A phenylalanine on a helix near the end of the chain marked the site where this nanobody was modelled against its target, a peptidase M23 domain-containing protein from Limnobacter. The structures were all computed, and every effect on binding reflects a model's judgement of the predicted interface, not a measurement.

The target sequence was: MDFNIEANSHVYSPVFGKVVRIAAPYKSDDRFKGLVIEGLGRYEGYQIKLFYVDPHKEIVGRTVKQGETIGTAQDLTIKYPSITNHVHFEITLNGEQIDPSRFLQEEALCKN

The starting nanobody was: QVQLVETGGGLVQAGGSLRLSCATSGFIFDFFAMGWYRQAPGKERELVASINADGDTDYADSVKGRFTISRDNAKNTISLEMNSLKPDDTAVYYCNIIPFIGNRPKNWGQGTQVTVSS

Backbone model:
């Protein structure tokens, strides 16, 4: 699911969790990054994947609170000049994909 | 689908108190950090208080020490206790999620008017 956002806007952790790795949305284009968070406590079993985010330095292995800043939105227009800028969001619970609209309000749904 | 219903506003003299309430439905409330926002005439909507799912709170400097946010996960509600009210607190108050992507929430209730007379 894609959420419209201006480049360089802050991105926050949706959960209390641990940042377990840097994500790579493209195999052959390393300008774009993201991160994977595994939920802790009440979020046990959740995994959050975000693409098109510049992560904070040395964030892998850190525990983050819900609402803690984890990075900034990247500028997709360097690859797709006419695109509406966005962050890509995926959520799983116990390995199963979940429809993000059940957890997020309509502004979180990207139609453009 | 998603509904946010704010109540508890009114007209109050400076130094007075109000308690706002927000009833929510149509989303998994326990997952989200929640907040109270306000919008004065001619101004942008601003976040004044937040509470995450674990109960950690944060406040704008202009209301710190005077306002208290709380949540009831069993009832899917949040509340805002407002004390020592000032004319500058006059606004329409709204509840919503705290977005994790930096976008403003799109799905707003009607809000509840708070008017503080001097």
């Amino acid at each position: 699911m894609d959420f419209n956002i201006e480049a360089n806007s802050h991105v926050y952790s949706p959960v209390f969790g641990k940042v377990v790795r840097i994500a790579a949305p493209y195999k052959s284009d390393d300008r774009f990054k993201g991160l994977v968070i595994e939920g802790l406590g009440r979020y046990e079993g959740y995994q959050i994947k975000l693409f098109y985010v510049d992560p904070h330095k040395e964030i892998v292995g850190r525990t983050v609170k819900q609402g803690e800043t984890i990075g900034t939105a990247q500028d997709l227009t360097i690859k797709y000049p006419s695109i509406t800028n966005h962050v890509h969001f995926e959520i799983t619970l116990n390995g199963e994909q979940i429809d993000p609209s059940r957890f997020l309000q309509e502004e979180a749904l990207c139609k453009n | 689908q998603v509904q946010l219903v704010e109540t508890g506003g009114g007209l109050v003299q400076a130094g007075g108190s109000l308690r706002l309430s927000c009833a929510t439905s149509g989303f998994i409330f326990d997952f989200f950090a929640m907040g109270w926002y306000r919008q004065a005439p001619g101004k942008e909507r601003e976040l004044v208080a937040s509470i995450n799912a674990d109960g950690d709170t944060d406040y704008a400097d202009s209301v710190k020490g005077r306002f208290t946010i709380s949540r009831d996960n069993a009832k899917n509600t949040i509340s805002l206790e407002m004390n020592s009210l000032k004319p500058d607190d006059t606004a329409v108050y709204y509840c919503n999620i705290i977005p994790f992507i930096g976008n403003r929430p799109k799905n707003w209730g009607q809000g509840t008017q708070v008017t503080v007379s001097s």

Numbering runs sequentially along each chain, not by an antibody scheme. That phenylalanine, target F103, lay beside L104 and was contacted by the binder's CDR1. CDR2 met the target's R42 and Q66, while CDR3 reached a hydrophobic patch around its F3, P14 and F89. Each round made swaps in the parent sequence, the best binder up to that point.

Round 1 combined D54M and I97L. In CDR2, D54 had formed a salt bridge with target R42, and in CDR3, I97 had rested against target Q105. The variant was predicted to perform far worse than the parent sequence, and no reliable pose emerged. Methionine cannot pair with arginine's charge, a plausible cost, though the swaps were not tested apart.

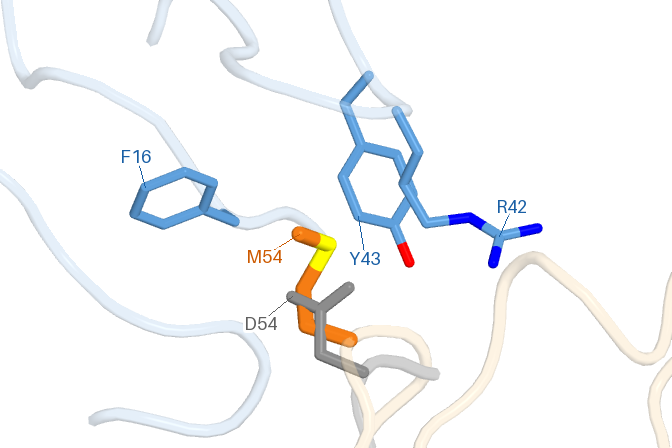
D54M is shown near target F16, R42 and Y43, with the old side chain gray, the new one orange and target residues blue. Only one of the repeated predictions is pictured each time, with dashes for its possible hydrogen bonds; a bond that most other predictions lack is treated as absent in the text.

Round 2 made I101L and R104N in CDR3. I101 had packed against the target's F3, I5 and V87, while R104 only grazed its E107. The binder was expected to hold the target about as before. L101 kept F3 and V87, and N104 made no lasting contact. A similar hydrophobic residue and the loss of a marginal contact seemed tolerable, but neither swap was kept.

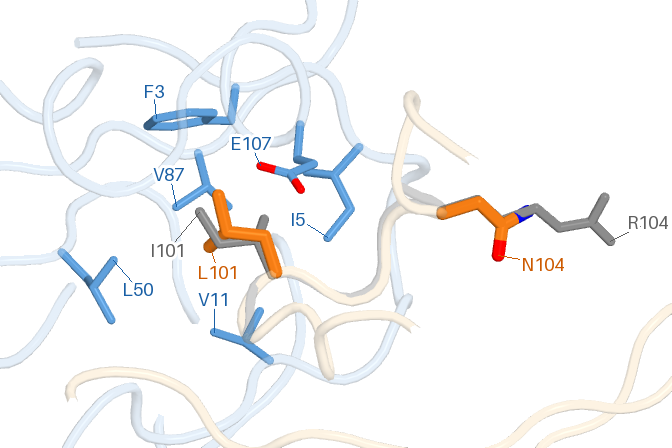
I101L and R104N are shown with target F3, I5, V11, L50, V87 and E107.

Round 3 tried I28N in CDR1, where isoleucine had leaned on target F103. The change boosted predicted binding and entered the parent sequence. N28 only brushed the target's F103 and Q105, but binder F27 gained packing on Q105, and binder N52 a hydrogen bond to the target's Q66 backbone. Any benefit probably came through such adjustments elsewhere.

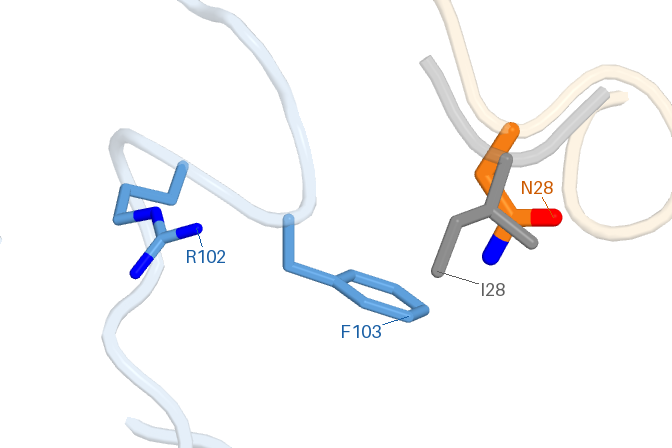
I28N is shown beside target R102 and F103.

Round 4 paired F31L with A53L. F31 in CDR1 had nestled among the target's V15, Y43, Y46, I91 and F103, and A53 in CDR2 had made backbone hydrogen bonds to its R42 and Q66. This form fared far worse than the parent in the prediction, with no dependable pose. Leucine may have underfilled the first site, crowded the second, or both.

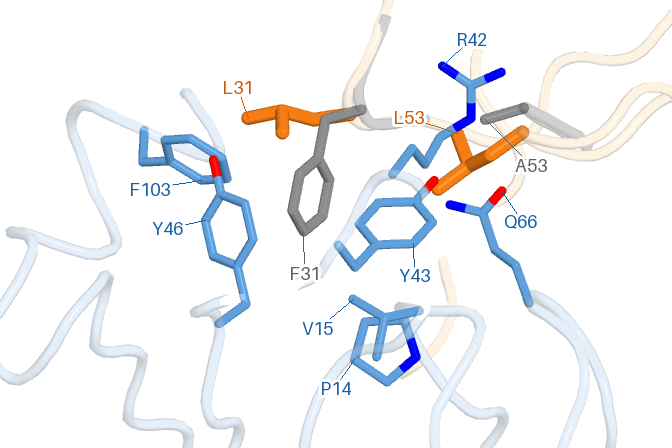
F31L and A53L, laid onto the earlier pose, are shown with target V15, R42, Y43, Y46, Q66 and F103.

Round 5 introduced A53G and P105G. Besides its backbone bonds, A53 had packed on target R42, whereas P105 in CDR3 had no steady partner. The modelled binder held the target more loosely. G53 kept only the bond to target Q66, and neighboring D54 lost its salt bridge. Either glycine might have loosened its loop, although the lost contacts clustered at R42.

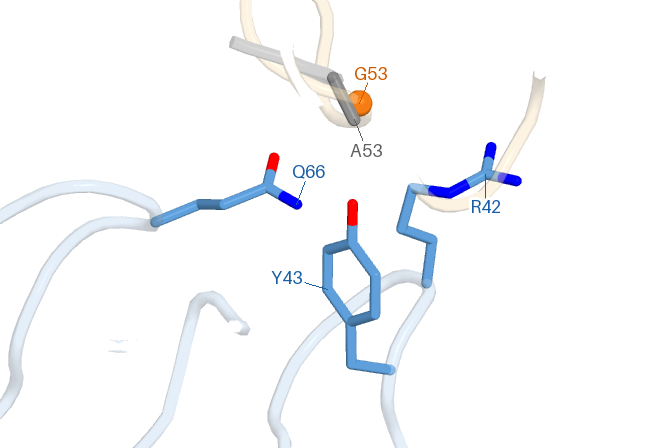
A53G is shown with target R42, Y43 and Q66.

Round 6 made D30W, replacing a CDR1 aspartate that had only skimmed target R42 and Y43. The swap greatly boosted predicted binding and was carried forward. W30 packed against the target's Y43, Y46 and F103, and binder N28 gained a hydrogen bond to the F103 backbone. A broad indole ring probably suited this aromatic surface better than a small charged group.

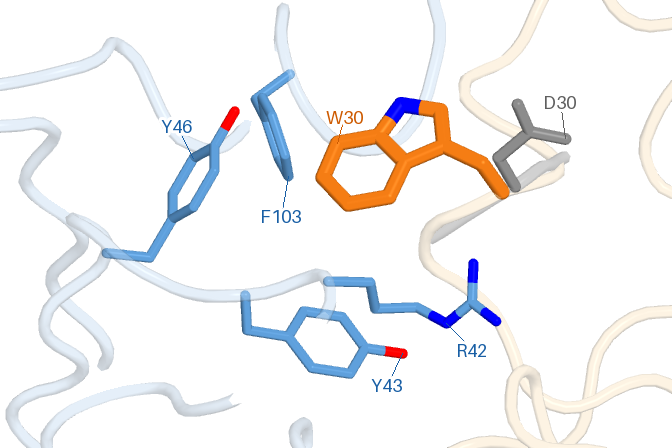
D30W is shown with target R42, Y43, Y46 and F103.

Round 7 tested F32L in CDR1, where the ring had rested on target L104. The variant was predicted to perform worse than the parent. L32 made only glancing contact with target Q66 and F103, and binder W30 lost its aromatic packing. The phenylalanine seemed both to reach the helix and to support the surrounding loop.

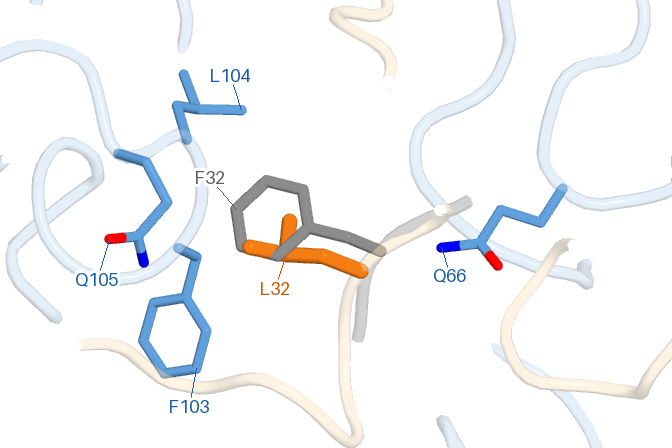
F32L is shown with target Q66, F103, L104 and Q105.

Round 8 combined N28Y and F32K, replacing the residues that bonded to the target's F103 backbone and packed on its L104. The binder was expected to hold far more loosely. In a shifted pose, Y28 packed on target R102 and F103, and K32 still touched L104 while forming a salt bridge with target E106. These gains apparently did not offset the disturbance, which cost binder W30 and F31 some packing. Neither swap could be blamed alone.

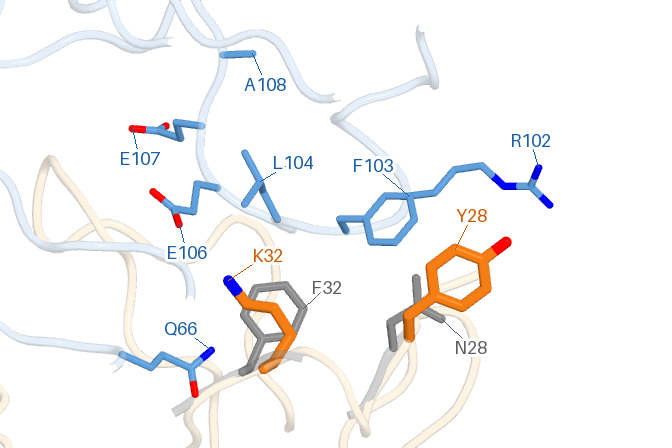
F32K and N28Y are shown with target Q66, R102, F103, L104 and E106.

Round 9 made F31P and P99R. F31 had filled its hydrophobic pocket and made backbone bonds to target Y43 and Q66, while P99 in CDR3 had just grazed target Y12. The changes severely impaired predicted binding, leaving no trustworthy pose. Proline lacks both an aromatic ring and a backbone NH, making F31P the likelier cause, though P99R could have reshaped CDR3.

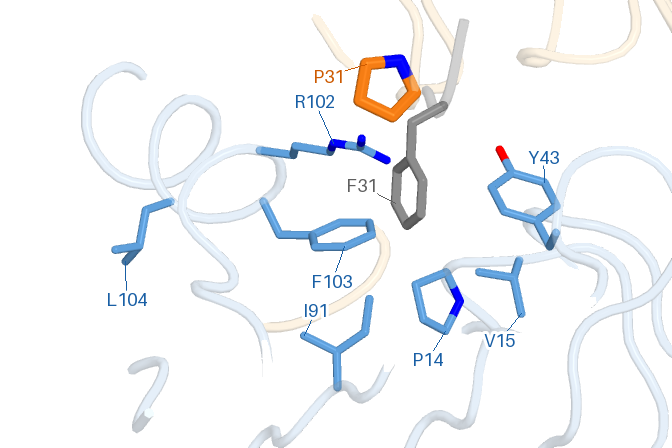
F31P is shown with target P14, V15, Y43, I91, F103 and L104.

Round 10 tried F100W in CDR3. F100 had packed on the target's Y12, P14, F89 and L104, with a backbone bond to Y12. The tryptophan form performed worse than the parent in the model. W100 retained these contacts except the packing on Y12, while binder W30 lost target Y43 and F103. The larger ring may have nudged CDR1 out of place.

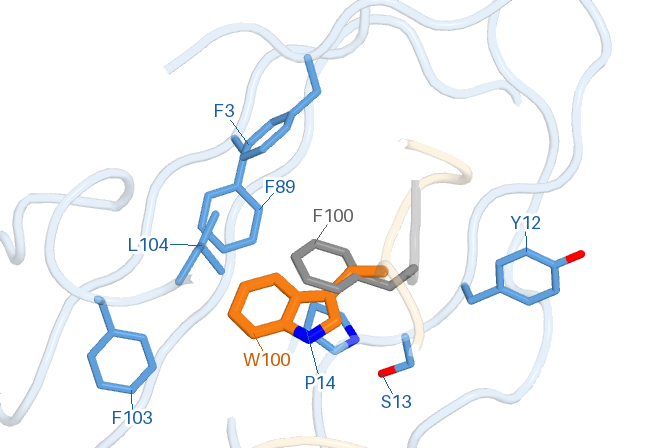
F100W is shown with target F3, Y12, P14, F89, F103 and L104.

Round 11 paired N28F with F100W, again replacing the asparagine bonded to the target's F103 backbone and the ring lying beside its Y12. The binder was predicted to hold more tightly, and both swaps joined the parent sequence. The pose shifted. F28 packed on the target's F103, E107, A108 and L109, with backbone bonds to F103 and E106, while W100 met the target's F3, P14, F89, P100 and F103. Binder V2 and F27 gained target L104, although W30 left the tyrosines. Since F100W alone had scored worse, the gain apparently needed F28, by itself or together with W100.

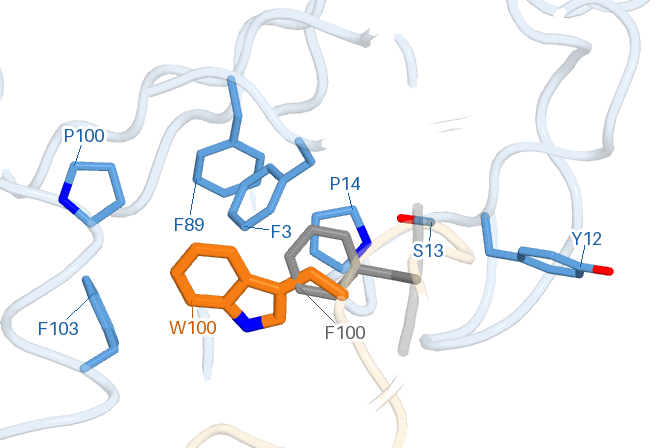
F100W is shown with target F3, Y12, P14, F89, P100 and F103.

Round 12 made G102L at a CDR3 glycine that had lightly touched target I5, H10 and Y12. The change sharply impaired predicted binding. L102 packed on target F3 and I5, but the pose moved, and binder G26 and F28 lost backbone bonds to the target's tail. Glycine's small size or flexibility probably let the loop sit properly.

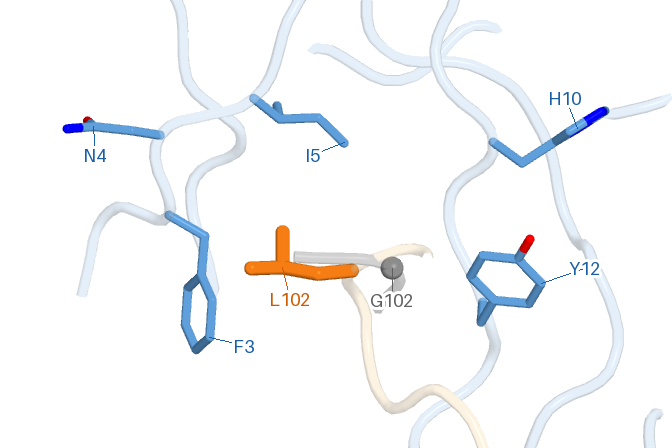
G102L is shown with target F3, N4, I5, H10 and Y12.

Round 13 combined F31N and I101L. F31 still occupied its pocket, and I101 now lay among the target's F3, I5, V11, P14, L50, V87 and F89, with a backbone bond to Y12. The variant was predicted to perform worse than the parent. In a shifted pose, N31 added hydrogen bonds but packed only on target F103, and L101 kept just F3, I5 and V11. Lost hydrophobic packing at either position could explain this, since leucine's earlier tolerance belonged to a different pose.

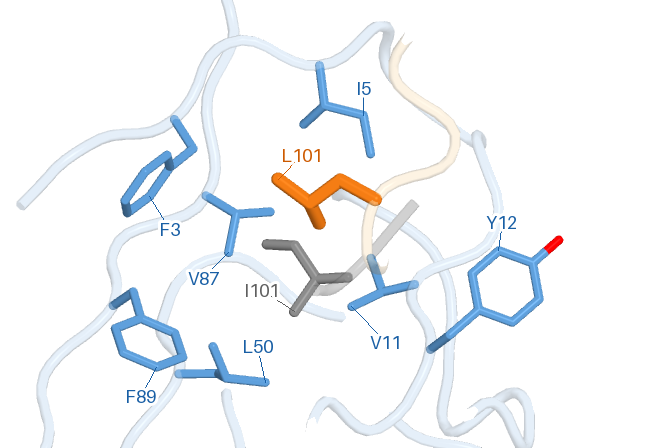
I101L is shown with target F3, I5, V11, Y12, L50, V87 and F89.

Round 14 tested F27H in CDR1, where phenylalanine had packed on target L104. The modelled binder held far more loosely. H27 made a backbone bond to target E106, but the pose shifted and binder G26 and F28 lost bonds to the target's E107 and F103. A smaller, more polar ring was probably a poor partner for leucine.

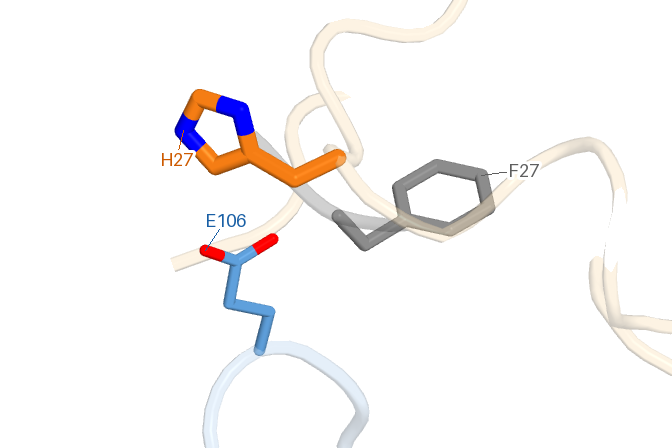
F27H is shown near target E106, with the old binder laid onto the new pose.

Round 15 made G26T in CDR1 and N52S in CDR2. G26 had bonded through its backbone to target E107, and N52 had packed on target Q66 and bonded to its backbone. The changes greatly impaired predicted binding. The pose moved, T26 had no stable contact, and S52 scarcely reached Q66. Threonine may have restricted the backbone, or serine may have been too short.

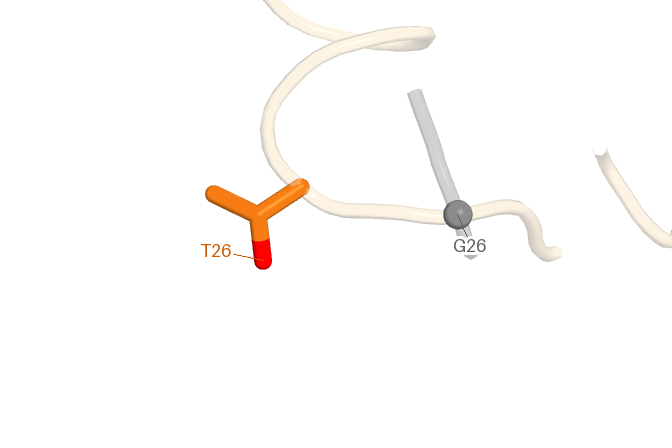
G26T is shown with the old binder laid onto the new pose and no target residue close enough to draw.

Round 16 tried F27I, again replacing the ring on target L104. This form was predicted to perform far worse than the parent. I27 packed on target Q105 instead, and the shifted pose lost the same G26 and F28 bonds as with histidine. Hydrophobicity alone seemed insufficient, suggesting that phenylalanine's size and shape mattered.

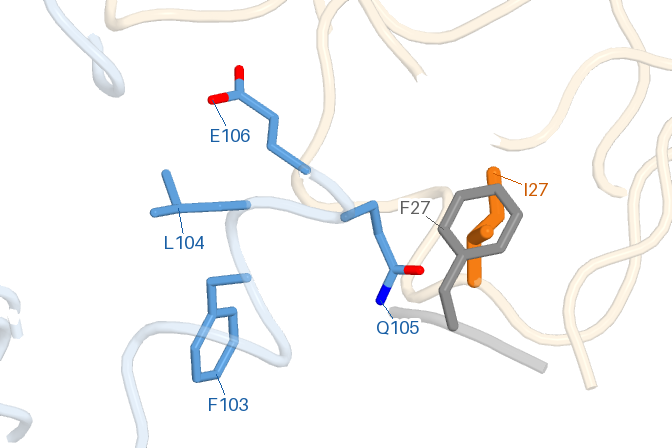
F27I is shown with target F103, L104, Q105 and E106.

The best design was that of round 11, carrying I28F (by way of asparagine), D30W and F100W. It had a confidently modelled interface and was predicted to bind far better than the start.

Its sequence was: QVQLVETGGGLVQAGGSLRLSCATSGFFFWFFAMGWYRQAPGKERELVASINADGDTDYADSVKGRFTISRDNAKNTISLEMNSLKPDDTAVYYCNIIPWIGNRPKNWGQGTQVTVSS

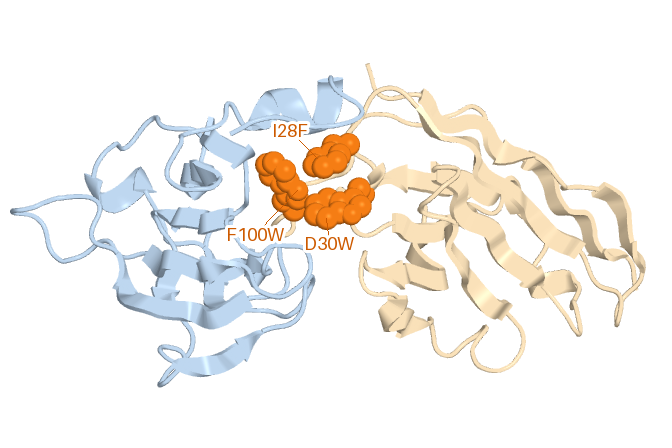
The final complex is shown with the target pale blue, the binder pale orange and side chains differing from the start as orange spheres.

For this target, the predictions favored an aromatic CDR1, with F27 and F32 against target L104, F28 along the tail beyond target F103, and F31 in the pocket by target Y43. They also favored W30, which ended against target R42. In CDR3 they favored hydrophobic I101 and, when accompanied by F28, W100. In CDR2, the N52 and A53 bonds to target Q66 and the D54 salt bridge to target R42 appeared worth keeping, though these positions were only changed in paired swaps. The predictions argued against shrinking the CDR1 rings, trading their packing for polar contacts, or adding bulk at G102 and possibly G26.